Minibinder designs against methylglyoxal synthase

Target sequence: MKKFVNVGMKKKKRIALVAHDNKKQDLIEWAKYNRGNLGDHEIYATGTTGKLLEQDLGFKVTRLQSGPLGGDQQLGAKISENKIDVLIFFWDPLEPQPHDPDVKALLRIAVVWNIPIACNRASADFIFSSPIMKEEYSRIVLDYNDYLTRDISEVENEKA

Starting binder, 83 residues: SKEAKIAALEAAIKAARKISHYVFLKFVETHLKFVEAVYKGGKKDKKLAKKYKKKLKIYQKILNLLFEKIMPPLVRALEEAQQ

The binder rests two helices on a largely helical site. Its first helix runs from the target's P68–G70 loop, past A105, I109 and V112, to L142 and Y144. Its second lies along target Q73 to E81. All structures, and the effect of every swap, come from computer prediction rather than measurement. Each design is compared with the baseline, the best design up to that point.

Design 1. With N to G at position 64, predicted binding appears diminished. N64, in the second helix, hydrogen-bonds to target E81, while glycine makes no steady contact, and binder Q60 also stops packing against E81. The lost bond and glycine's weak helix preference may both contribute.

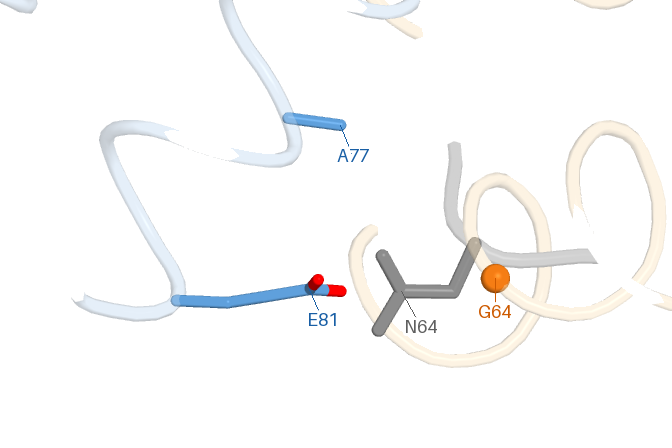
N to G at position 64 near target A77 and E81, with the old side chain gray, the new one orange and target residues blue. Throughout, dashed lines are the polar contacts of just the one model drawn; some don't hold up in repeat predictions, and the text doesn't count them.

Design 2. Where L to V at position 32, V to L at 35 and L to E at 63 are made, predicted affinity falls sharply. The original residues pack against target R108, L142 and A77, respectively. The variant cannot be placed reliably, and the three effects cannot be separated.

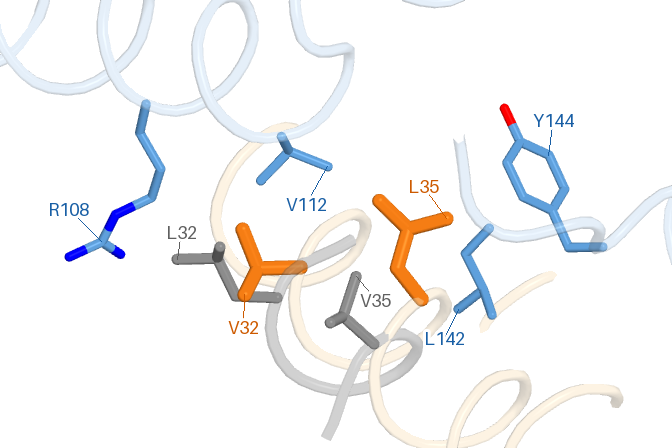
L to V at position 32 and V to L at 35, with target R108, V112, L142 and Y144.

Design 3. Next to the baseline, the variant with F to M at position 24 is predicted to bind far worse. F24, in the first helix, lies against target Q73, G76, A105 and L106. With methionine, no dependable binding mode emerges, suggesting that this patch needs a broad, rigid ring.

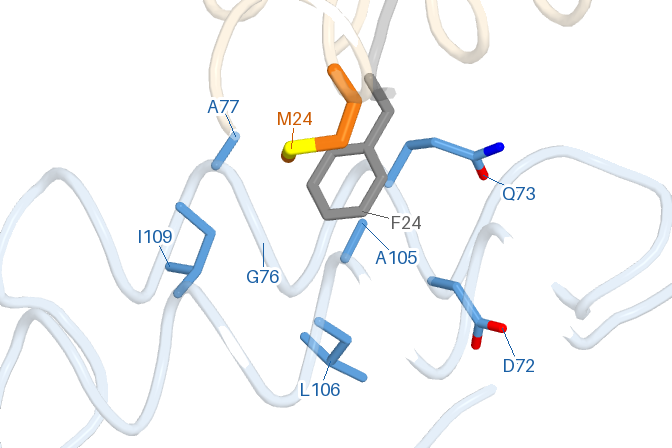
F to M at position 24, with target Q73, G76, A105 and L106.

Design 4. With K to R at position 46, K to P at 53 and K to N at 57, predicted binding appears unaffected. In this part of the second helix, R46 gains a glancing contact with target Y147, and P53 packs against target Y147 and L148 where lysine only brushed the surface. Neither residue at 57 makes steady contact. The swaps are not kept.

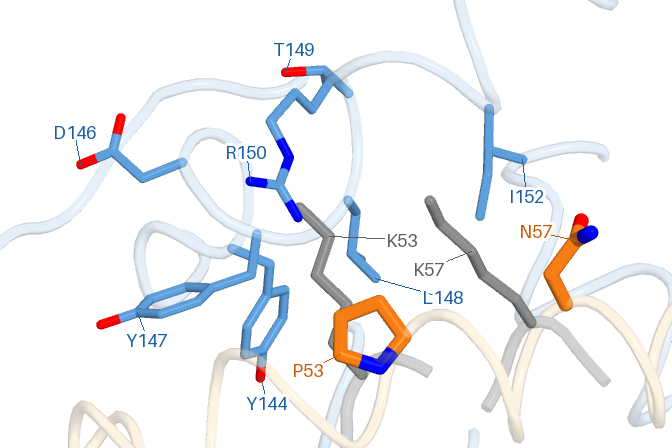
K to P at position 53 and K to N at 57, with target Y144, Y147 and L148.

Design 5. Where A to V at position 49, M to G at 71 and P to R at 72 are made, computed affinity slips. In the baseline, A49 sits against target Y147, M71 against target L69, and P72 grazes target Q65. The variant's placement is uncertain, and no single swap can be blamed.

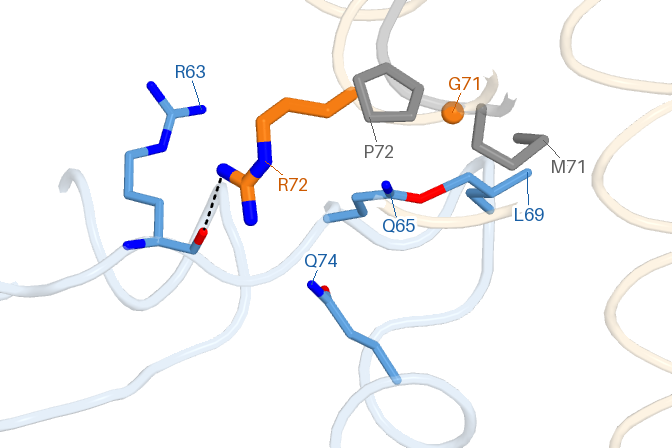
M to G at position 71 and P to R at 72, with target Q65, L69 and Q74.

Design 6. The variant with F to D at position 67 is expected to bind worse than the baseline. F67, in the second helix, covers target Q73 and Q74. The variant has no reliable fit, plausibly because a short, charged side chain cannot replace the ring's packing surface.

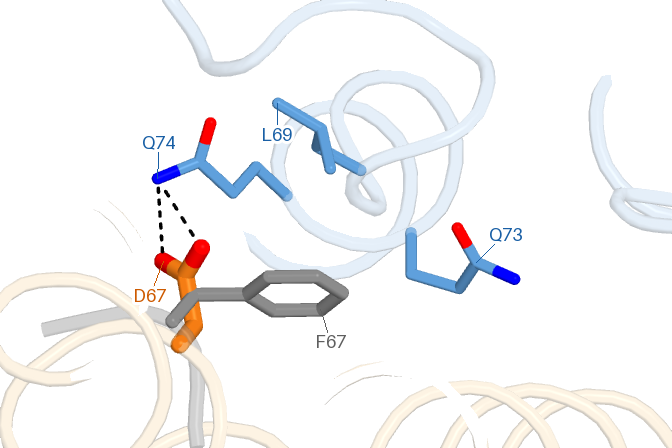
F to D at position 67, with target L69, Q73 and Q74.

Design 7. With L to F at position 25, predicted binding appears enhanced. Leucine only skims target P101, D102 and A105, whereas phenylalanine packs against them, probably filling spare room beside the first helix. Binder E68 gains a hydrogen bond to target Q74 and a salt bridge to K78, although binder H21 loses its bond to target D102. This becomes the baseline.

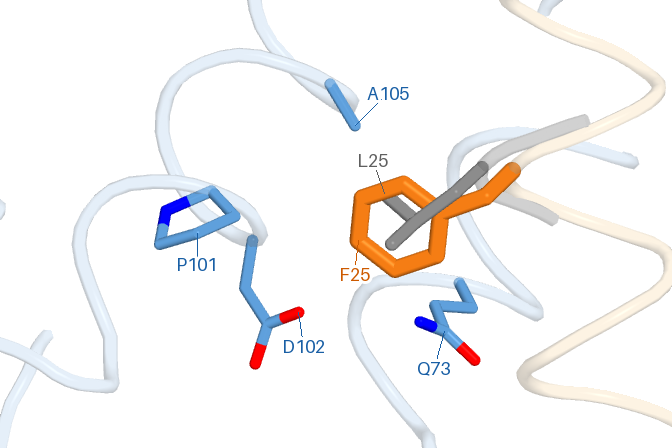
L to F at position 25, with target P101, D102 and A105.

Design 8. Where F to W at position 24, F to Y at 25 and E to D at 68 are made, predicted affinity is preserved. W24 extends the ring's reach to target I109, Y25 adds hydrogen bonds to target D102, and D68 keeps glutamate's bonds to target Q74 and K78. The added contacts bring no net gain, and the baseline stands.

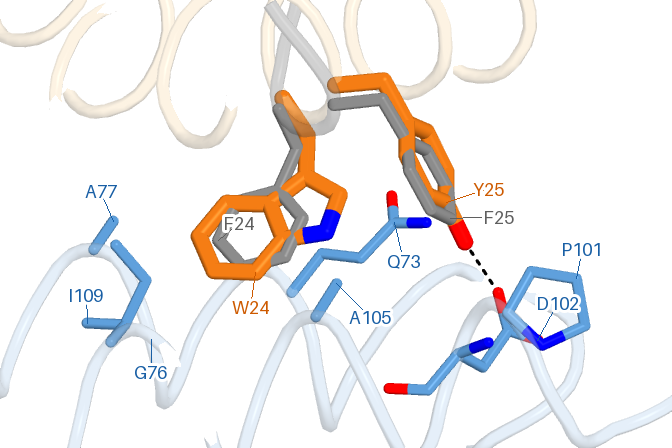
F to W at position 24 and F to Y at 25, with target Q73, P101, D102 and I109.

Design 9. Next to the baseline, the variant with M to F at position 71 binds worse in the prediction. Methionine packs against target L69, but the ring merely grazes L69 and Q65. Binder E68 loses its bonds to target Q74 and K78 and ends up near the like-charged E81. The stiffer side chain may unsettle this stretch of the second helix.

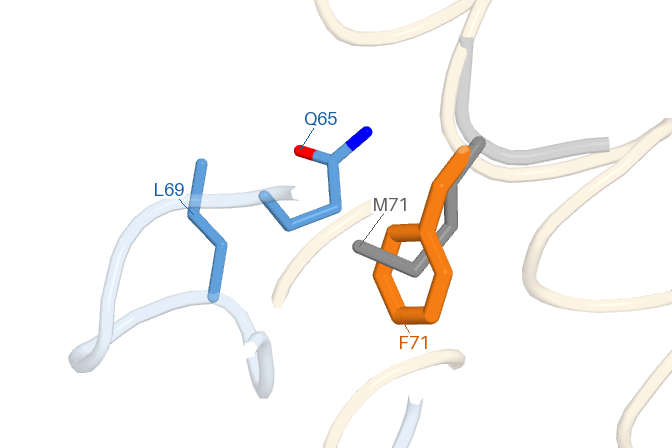
M to F at position 71, with target Q65 and L69.

Design 10. With F to N at position 27, modelled binding appears unchanged. This first-helix position trades packing against target S80 and I109 for a hydrogen bond to S80, which may compensate. The swap is not kept.

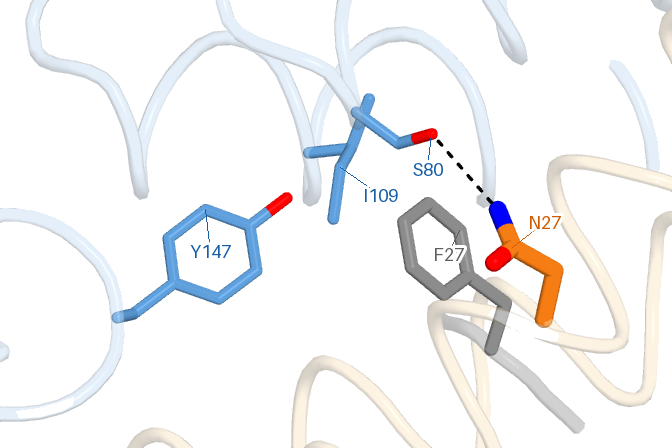
F to N at position 27, with target S80 and I109.

Design 11. Where S to A at position 20, Y to F at 39 and M to L at 71 are made, predicted affinity drops. A20 loses serine's light contact with target Q73, residue 39 shifts from target L142 to K2 and F4, and L71 only brushes target L69 and Q65. Binder E68 loses its bonds as in design 9, which points to position 71 without isolating it.

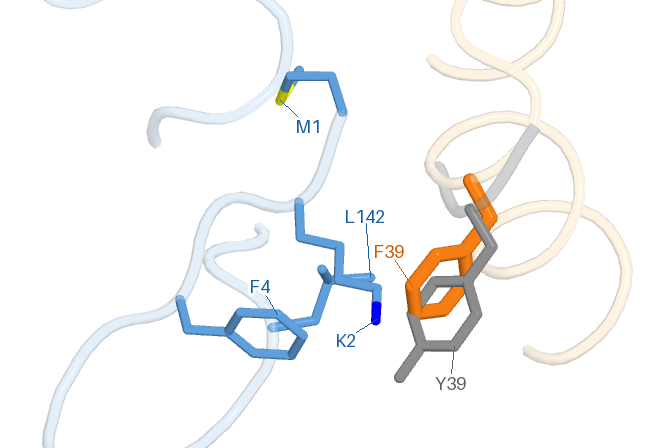
Y to F at position 39, with target K2, F4 and L142.

Design 12. The variant with F to W at position 24, F to Y at 25 and V to W at 38 is predicted to bind better than the baseline. W24 and Y25 repeat their contacts from design 8. V38, late in the first helix, packs only against target L142, while tryptophan also reaches K2 and F4 and hydrogen-bonds to D143. Binder K53 gains a salt bridge to target D143. The contrast with design 8 suggests that W38 helps, but that design also differs at 68, and W38 is never tried alone. All three swaps enter the baseline.

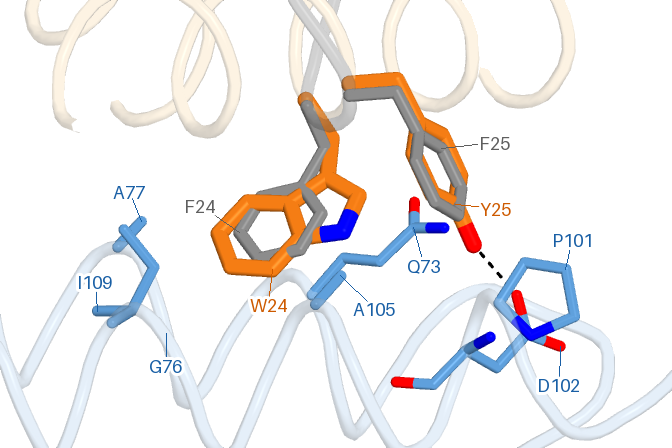
F to W at position 24 and F to Y at 25, with target G76, D102, A105 and I109.

Design 13. With L to R at position 56, predicted binding appears greatly diminished. L56, in the second helix, packs against target Y144, and the arginine variant finds no convincing position on the target. A long, charged side chain probably fits this nonpolar contact poorly.

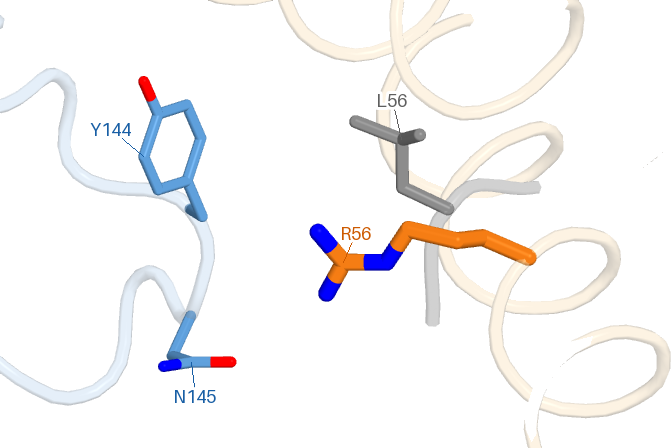
L to R at position 56, with target Y144 and N145.

Design 14. Where G to Y at position 41 is made, computed affinity slips. G41, in the loop between the helices, grazes target K2, while tyrosine makes no steady contact. Binder V28, F34 and V35 lose packing against target R108, D143 and Y144, respectively. The turn may depend on glycine's backbone freedom.

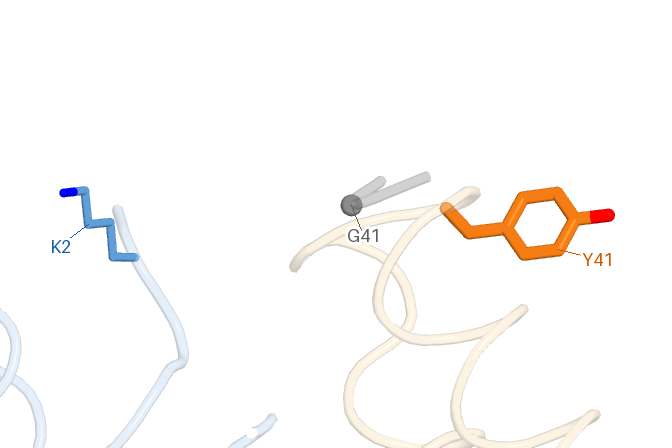
G to Y at position 41, with target K2.

Design 15. Next to the baseline, the variant with R to Q at position 17, Y to L at 25 and F to V at 67 is expected to bind much worse. R17 hydrogen-bonds to the target's P68 backbone and Q73, Y25 bonds to target D102, and F67 covers target G70, Q73 and Q74. All three replacements are smaller, but the variant has no trustworthy placement, and their individual costs are unknown.

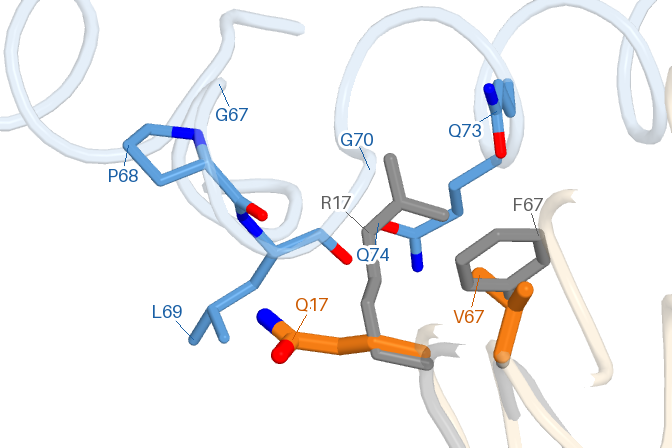
R to Q at position 17 and F to V at 67, overlaid on the earlier design's pose, with target P68, G70, Q73 and Q74.

Design 16. With L to E at position 32, predicted binding appears weaker. Glutamate keeps leucine's packing against target R108 and adds a salt bridge to it. Further back along the first helix, however, R17, W24 and Y25 lose packing against target G70, A105 and P101, respectively. The charge pair may shift the helix or fail to repay the cost of shedding water.

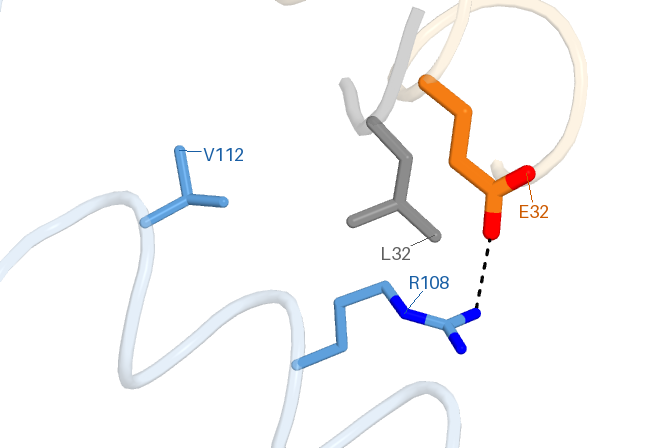
L to E at position 32, with target R108 and V112.

Design 17. Where Q to L at position 60 is made, predicted affinity declines. Q60, in the second helix, hydrogen-bonds to target S80 and the A77 backbone. Leucine packs against target A77 and E81 but cannot form those bonds, which likely explains the loss.

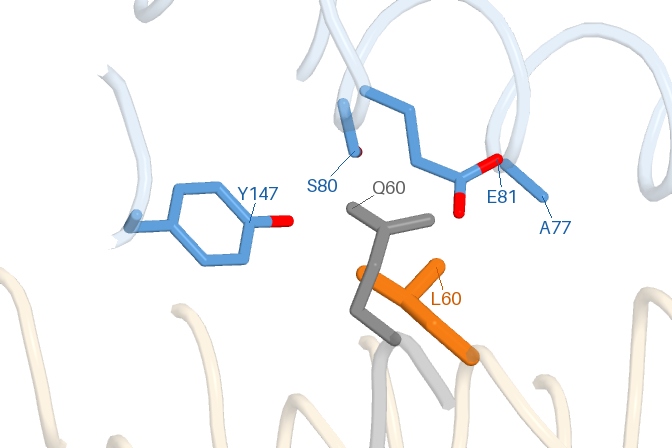
Q to L at position 60, with target A77, S80 and E81.

The best overall is design 12, carrying F to W at position 24, L to Y at 25 and V to W at 38. It has a confidently modelled interface and is predicted to bind far better than the start.

Final sequence: SKEAKIAALEAAIKAARKISHYVWYKFVETHLKFVEAWYKGGKKDKKLAKKYKKKLKIYQKILNLLFEKIMPPLVRALEEAQQ

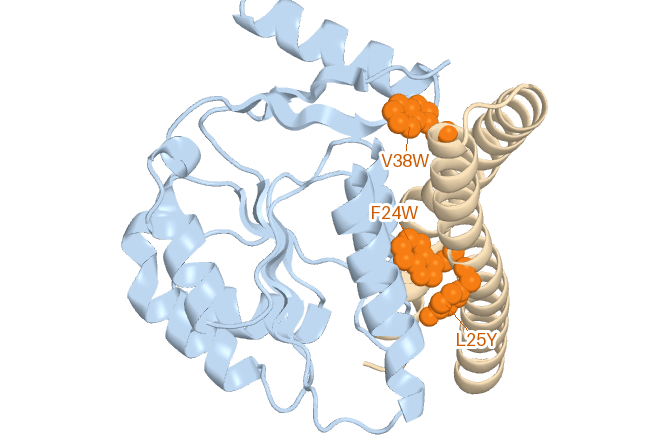
The final complex, with the target pale blue, the binder pale orange and side chains that differ from the start as orange spheres.

For this target, the predictions favor aromatic side chains at binder position 24, over target G76 and A105, at 25, beside target P101 and D102, and at 67, over target Q73 and Q74. Tryptophan at 38 probably helps by spanning target F4 and L142. They also favor keeping leucine at 32 and 56, methionine at 71, glycine in the loop at 41, and the hydrogen-bonding Q60 and N64 facing target S80 and E81. Binder R17, H31, K53 and E68 make further polar contacts, though none is tested alone, and position 27 accepts either phenylalanine or asparagine.

The predictions argue against charges at the packing positions 32, 56 and 67, even where a salt bridge forms. They also disfavor giving up the ring at 24, adding a ring at 41 or 71, and removing the polar side chain at 60 or 64.